The target is a polyketide cyclase/dehydrase from Actinomycetes, or possibly one domain of it: MTRRLAHRGHTEAFADAPPEVVFEIISDVTRVGEWSHECRGAHWVGPEKAAAPGVRFRGTNKSGIYLWSRSCVFTVVEPPHVLVWKTRGLMATFDCTEWRITLEPDGYGTRIVQTYELLRIAPGLDRFYWWLVKGHRDRRAALAEDLERLAGLAAARPRKETPDPRHLTINPSNT

The starting binder is a 79-residue minibinder: NPLHEELPRRTARALQAIRDASEARPSRKRELQSLFYRLQDVGSDVMDVIDADDDDVEKMESLLEQLEEITAEAEAIAQ

The predicted pose of the binder on its target:
């Protein structure tokens, strides 16, 4: 068998929501399980609890009955338009995938573009992964579903609440 | 810290054992999948220890034991 993993991928979707709304969802790693087909959840690693370059998180993935985790690190965080992170394989020396989401205004909504690139993979390991992990042989359909779920989450955001009427009252004393 | 250097070497050894077993016994794929996913979890813990410069010896020795178990299981499959 000579088949190998795709080393790059490109997927797009449209969200009926501004880029800031989409960015708020994607940059909160604790929400990734709401839209990703593979990542059931994630948590921040270390003291930082917000996306920024160098901030780490650990994702828990599922494929069929298998659960595993991967260490990740943000490399570019440019609200509301660009988010880039790397999934680090075993000790980062065996495989490393770079993921990028860009959010471009498109009318009153957002064009969501997700790309990935396999930056490094040890010799023969991509054939081993192709053989071992069926879901990684062709990710395009699953990633398209992920972006459609993300678009749905962004478009379903509640509207801003009306300010509390008490904000209109002048209160001359603190009692 | 000698354990911080040993953990990556043992992680690499475990991965190689699984790859060798997959070449020797491709019919045992499901068992090798299970081992590989266990290795990914342990490897993530190893990475966390190294990134944090964590000196908890008991934790690191537990990780080494888990890596040795994975290696031994892969070698047994390859038999």
């Amino acid at each position: 068998m000579t088949r190998r993993l795709a080393h790059r991928g490109h997927t797009e979707a449209f969200a009926d929501a501004p880029p800031e709304v989409v960015f708020e969802i994607i940059s909160d790693v604790t929400r990734v399980g709401e839209w990703s087909h593979e990542c059931r959840g994630a948590h921040w690693v270390g003291p930082e609890k917000a996306a920024a370059p160098g901030v780490r998180f650990r994702g828990t993935n599922k494929s069929g009955i298998y659960l595993w985790s991967r260490s990740c690190v943000f490399t570019v965080v440019e609200p509301p338009h660009v988010l880039v992170w790397k999934t680090r394989g075993l000790m980062a020396t065996f495989d490393c995938t770079e993921w990028r989401i860009t959010l471009e205004p498109d009318g009153y909504g957002t064009r969501i573009v997700q790309t990935y690139e396999l930056l490094r993979i040890a010799p023969g390991l991509d054939r081993f992964y192709w053989w071992l992990v069926k879901g990684h042989r062709d990710r395009r359909a699953a990633l398209a579903e992920d972006l459609e779920r993300l678009a749905g989450l962004a478009a379903a955001r509640p509207r801003k609440e009306t300010p509390d009427p008490r904000h209109l009252t002048i209160n001359p004393s603190n009692t | 810290n000698p354990l911080h250097e040993e953990l990556p070497r043992r992680t690499a050894r475990a991965l190689q054992a699984i790859r060798d077993a997959s070449e020797a016994r491709p019919s045992r794929k499901r068992e090798l999948q299970s081992l590989f996913y266990r290795l990914q979890d342990v490897g993530s813990d190893v990475m966390d220890v190294i990134d944090a410069d964590d000196d908890d010896v008991e934790k690191m020795e537990s990780l080494l034991e888990q890596l040795e178990e994975i290696t031994a299981e892969a070698e047994a499959i390859a038999q």

The site has a greasy side and a polar side. Target helices supply the hydrophobic residues L90, M91, F94, F128, Y129, W131 and L132, which meet the binder's first helix and much of its second. Farther along, the second helix crosses the target's strand residues Y66, W68 and S69, and its aspartates pair with the target's R56, R58 and R88.

All structures and binding effects described here come from computation, and none has been measured. Each mutant is built on the best design so far, called the incumbent, and compared with it. Substitutions are always in the binder.

What happens when S22W puts a large aromatic ring on the first helix? Computed binding stays about the same. The serine already lies against the target's F128 and W131, and the tryptophan keeps both while also reaching R127. Meanwhile the binder's R19 loses its packing on F128, so the extra bulk may simply trade one contact for another. The starting design remains the incumbent.

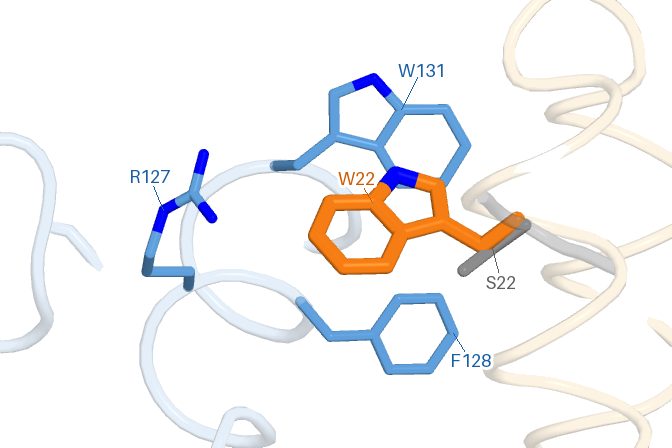
S22W is shown near the target's R127, F128 and W131, with the old side chain in gray, the new one in orange and target residues in blue. Throughout, dashed lines are the polar contacts of just the one model drawn; only those that persist from model to model count as bonds in the text.

How does F36L, an aliphatic side chain in place of a ring on the second helix, compare? It makes little difference to computed binding and is set aside. The phenylalanine packs against the target's F128, Y129 and L132, while leucine reaches only Y129 and L132. A smaller hydrophobic group seems to serve about as well.

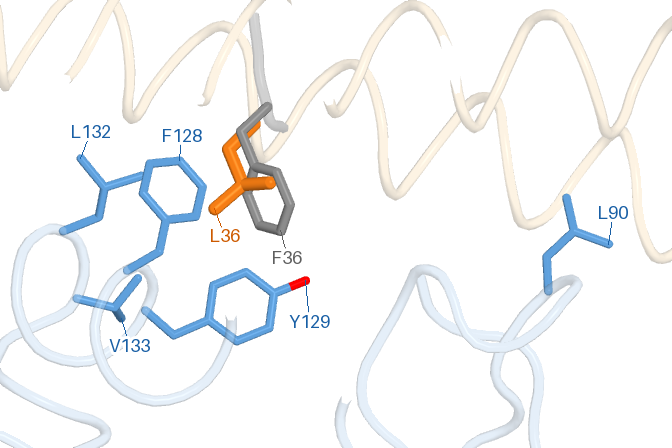
F36L is shown with the target's L90, F128, Y129 and L132.

What does K29M do by removing a charge from the early part of the second helix? Computed binding holds level, and the lysine stays. K29 packs on the target's W131 and L132 and hydrogen bonds to the W131 backbone, but it also sits near the positive R137. Methionine keeps the packing and sheds both the hydrogen bond and the repulsion, changes that may offset each other.

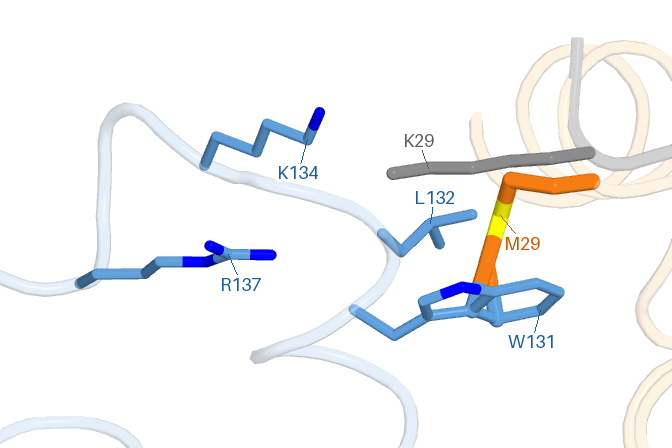
K29M is shown beside the target's W131, L132, K134 and R137.

How does the design respond to D51N, which turns an acid at the far end of the second helix into an amide? There is no real change in computed binding. The aspartate forms salt bridges with the target's R56 and R88, whereas asparagine only grazes R56. These bridges may contribute little in this design, as is common for charge pairs that compete with water. The incumbent keeps D51.

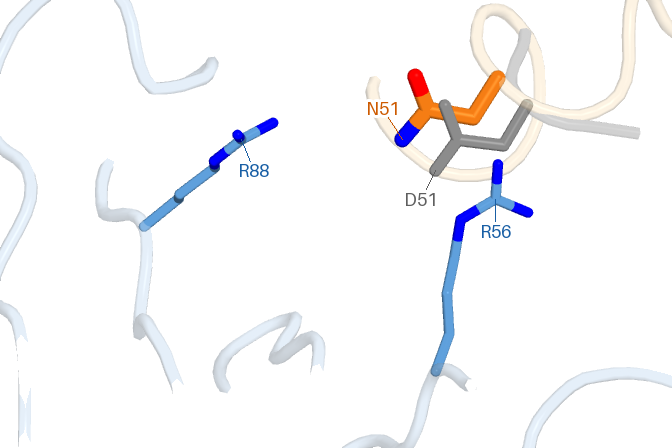
D51N is shown with the target's R56 and R88.

What if F36A trims position 36 to a methyl group? Again computed binding is about level, so the substitution is left behind. Alanine retains the contact with the target's L132 and gives up F128 and Y129. The contacts do not explain why that loss costs so little, but the leucine and alanine mutants together suggest that the starting design does not depend on this ring.

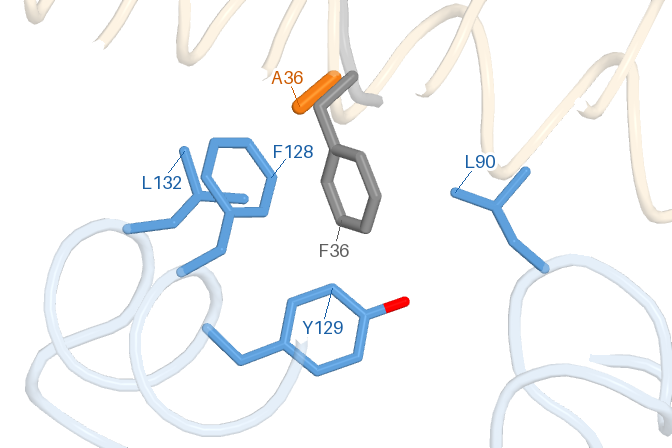
F36A is shown with the target's L90, F128, Y129 and L132.

What comes of S44D, an added acid facing the target's strands? Computed binding hardly moves. The serine packs on the target's R58 and hydrogen bonds to the S69 backbone. Aspartate instead packs on R70 and S71 and bonds to the S71 backbone. Despite the nearby arginines it makes no salt bridge, and the exchange looks like an even one. S44 stays.

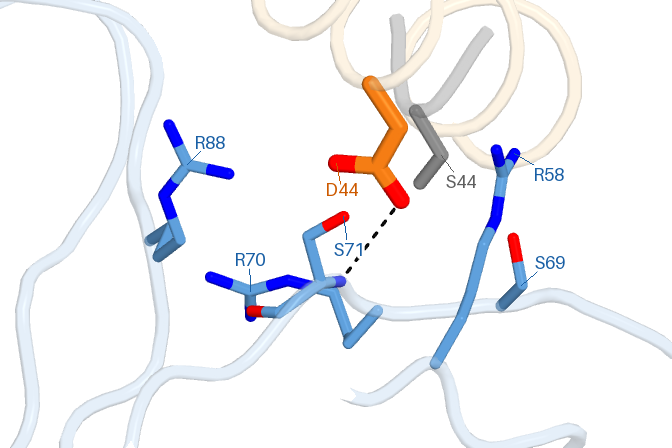
S44D is shown among the target's R58, S69, R70, S71 and R88.

What is the effect of G43A, which adds a methyl group within the second helix? Computed binding goes up, and this mutant becomes the incumbent. Glycine scarcely reaches the target's L90 and M91, while alanine packs on F94. The binder's F36 and L39 also gain contact with F94, although L15 and L39 lose L90 and A12 loses F94. The methyl plausibly fills a small hydrophobic gap, and since alanine favors a helix more than glycine does, it may also steady the binder.

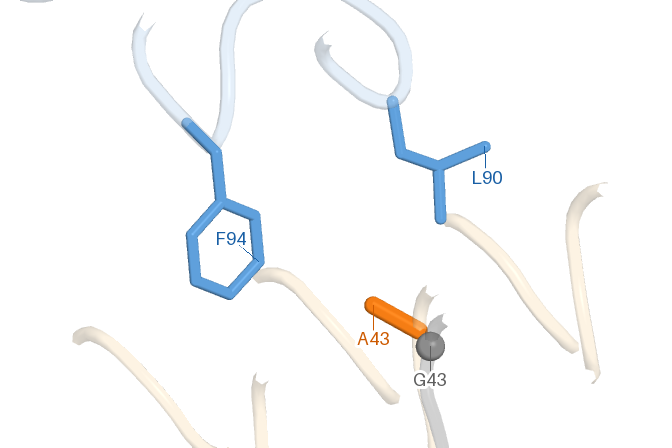
G43A is shown next to the target's L90 and F94.

One helical turn along, how does M47E fare? Computed binding is essentially unchanged, and the incumbent keeps its methionine. M47 packs on the target's R88, G89 and L90. Glutamate still touches R88 and L90 and adds a hydrogen bond to the L90 backbone. That bond may only just repay the cost of drawing a charged group out of water.

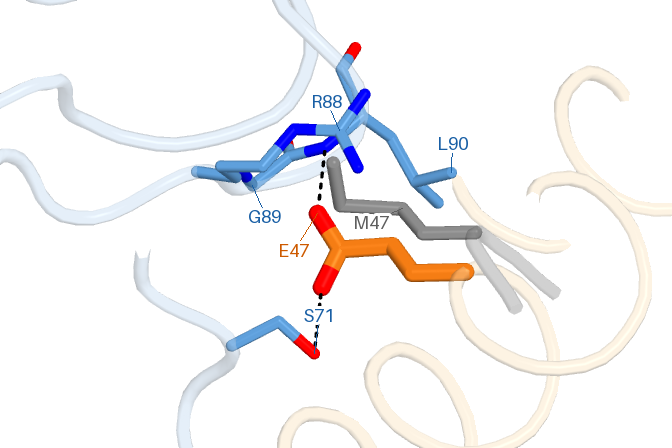
M47E is shown with the target's S71, R88, G89 and L90.

What does K29L, a branched hydrophobic replacement for the lysine, bring? Computed binding goes down, so it is dropped. Leucine packs on the target's W131 and L132 but has neither the hydrogen bond to the W131 backbone nor the charge near R137. Methionine made the same trade without penalty, so the lost bond alone is not a sufficient explanation. A long, flexible chain may fit better than a branched one, though the methionine was tested before G43A was present.

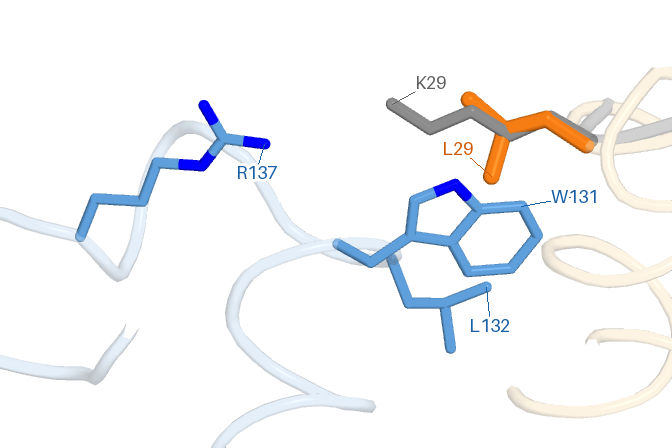
K29L is shown beside the target's W131, L132 and R137.

Does it matter if L32I moves the branch point of a nearby side chain? Computed binding remains much as it was. Leucine only brushes the target's W131 and L132, while isoleucine packs on F128 and W131. Elsewhere the binder's Q33 loses its packing on Y66 and the first helix swaps some partners, which may cancel any local benefit. L32 is retained.

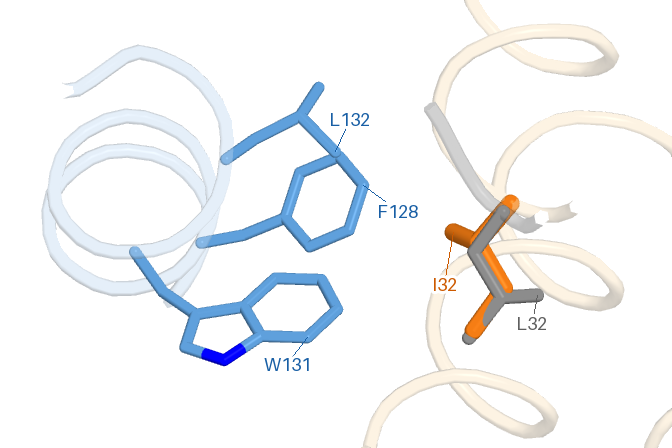
L32I is shown with the target's F128, W131 and L132.

What happens when P8Q and Y37E put polar side chains on both helices at once? Computed binding goes down, and neither is kept. In the incumbent, P8 packs on the target's L90 and M91, and Y37 on its Y66 and W68. The mutant's position on the target cannot be modelled reliably, so its contacts are unknown. Polar groups may suit these hydrophobic and aromatic surfaces poorly, but the loss cannot be assigned to either substitution.

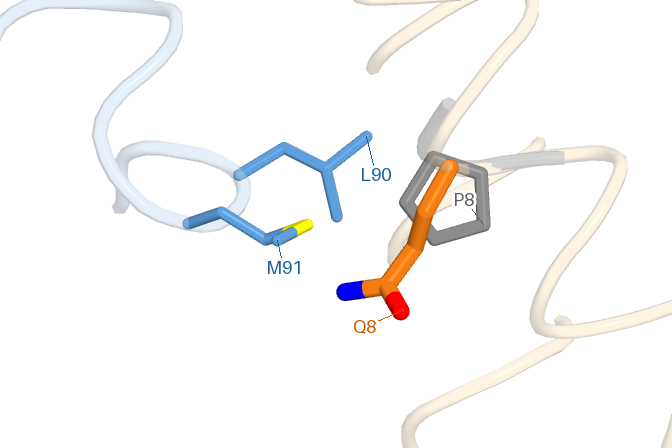
P8Q is shown near the target's L90 and M91, with the mutant laid onto the incumbent's pose.

How does D51Q, a longer amide at position 51, perform? Here computed binding goes down, and the aspartate stays. In this incumbent D51 forms a salt bridge with the target's R88. Glutamine gives that up and instead packs on and hydrogen bonds to R56. Asparagine also removed the charge, yet was tolerated in the starting design, so charge alone does not account for the result. The extra length or the changed background may matter.

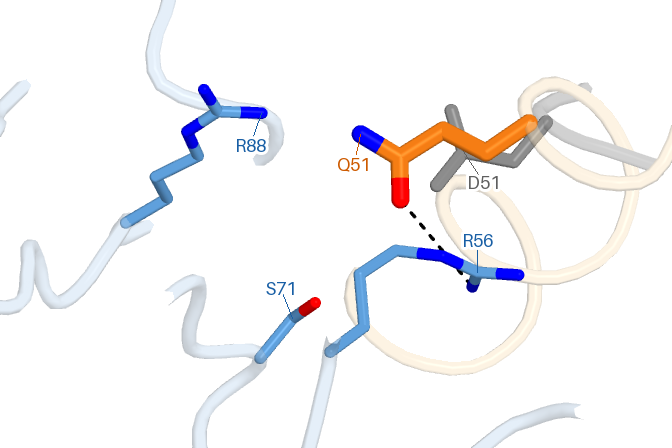
D51Q is shown with the target's R56, S71 and R88.

What follows when R19V and S22A together put small nonpolar side chains on the first helix? Computed binding goes up, and both pass into the new incumbent. The arginine hydrogen bonds to the backbone of the target's P123 and packs on L125 and F128, while valine keeps only F128. Alanine touches F128 and W131, just as serine does. With no contact gained, one possible reason is that nonpolar groups are cheaper to bury against these rings. Neither substitution is tested alone, so the credit belongs to the pair.

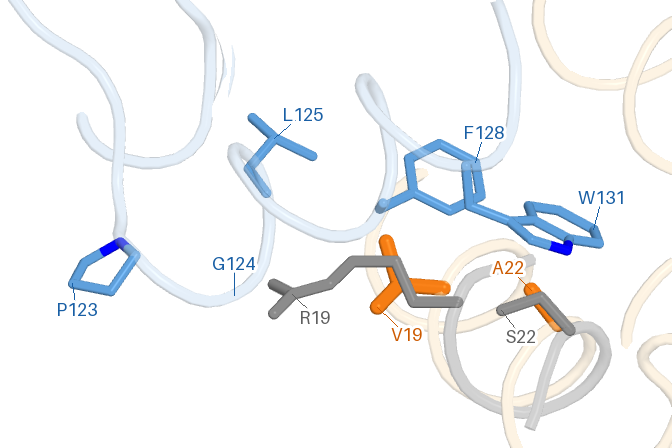
R19V and S22A are shown with the target's P123, L125, F128 and W131.

What does M47E do in a binder that now carries V19 and A22? This time computed binding goes up, and the glutamate is carried forward. Methionine here packs on the target's S71 and R88. Glutamate hydrogen bonds to S71 and to the backbone of L90 and M91, and it packs on G89 and L90. The binder's Q40 and A43 also gain contact with M91. Compared with its earlier showing, the carboxylate has more hydrogen-bonding partners, which could now outweigh the cost of leaving water. The value of a substitution can depend on the rest of the design.

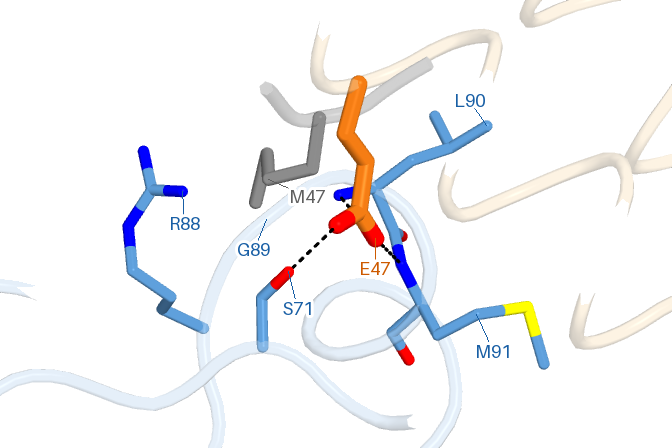
M47E is shown with the target's S71, R88, G89, L90 and M91.

And what if Y37G removes the side chain at position 37 altogether? Computed binding goes up, making this mutant the incumbent. The tyrosine packs on the target's Y66 and W68, whereas glycine makes only glancing contact with Y66, L67 and W68. Other binder residues gain contacts: R30 with I65, L32 with W131, and F36 with Y66. The tyrosine may have been keeping the helix from settling against the target. The earlier Y37E mutant also lacked this ring, but it introduced a charge and P8Q, so it is not a clean comparison.

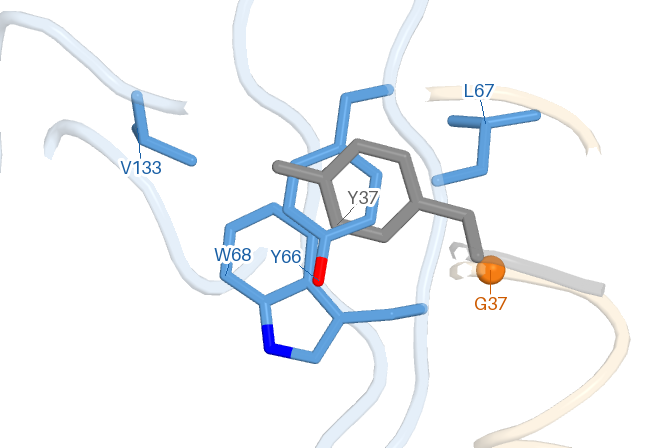
Y37G is shown with the target's Y66, L67, W68 and V133.

The best design overall combines R19V, S22A, Y37G, G43A and M47E. Its computed binding is far above that of the starting design, and its interface is predicted with confidence.

Its sequence is: NPLHEELPRRTARALQAIVDAAEARPSRKRELQSLFGRLQDVASDVEDVIDADDDDVEKMESLLEQLEEITAEAEAIAQ

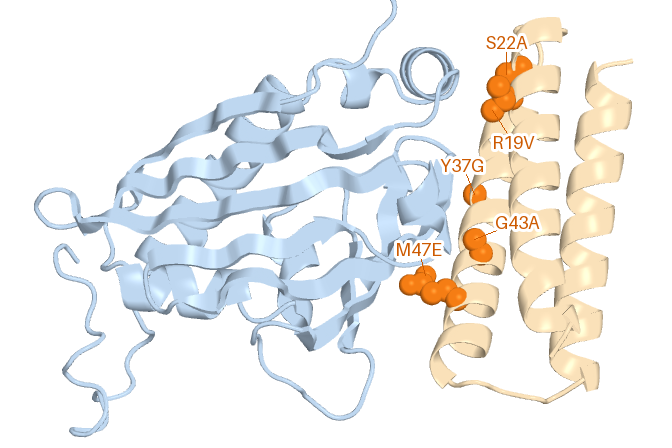
The final complex shows the target in pale blue and the binder in pale orange, with side chains that differ from the start as orange spheres.

So what does this target want from a binder? On the greasy side, the predictions favor close, modestly sized nonpolar contacts: binder A12 and L15 against the target's F94, A43 against M91, V46 against L90, and I18 with the V19 and A22 pair against F128. Binder K29 and Q33 pack around the target's W131 and L132 and hydrogen bond to their backbone. F36 touches a broad hydrophobic patch in the final model, although smaller residues were tolerated there at the start. At position 37, facing the target's Y66 and W68, glycine is preferred to tyrosine.

On the polar side, the favored design offers hydrogen-bonding groups and acids. Binder Q40 bonds to the target's Y66, and D41 and S44 to S69. D45 and D48 pair with the target's R58, and D51 with R56 and R88. Glutamate at 47 bonds to the target's S71 and pairs with R88 in the final model, but it helps only in the later background.

The predictions argue against leucine at 29, glutamine at 51, and P8Q combined with Y37E. They also give no reward for tryptophan at 22 or an extra acid at 44, which suggests that fit matters more here than added bulk or charge.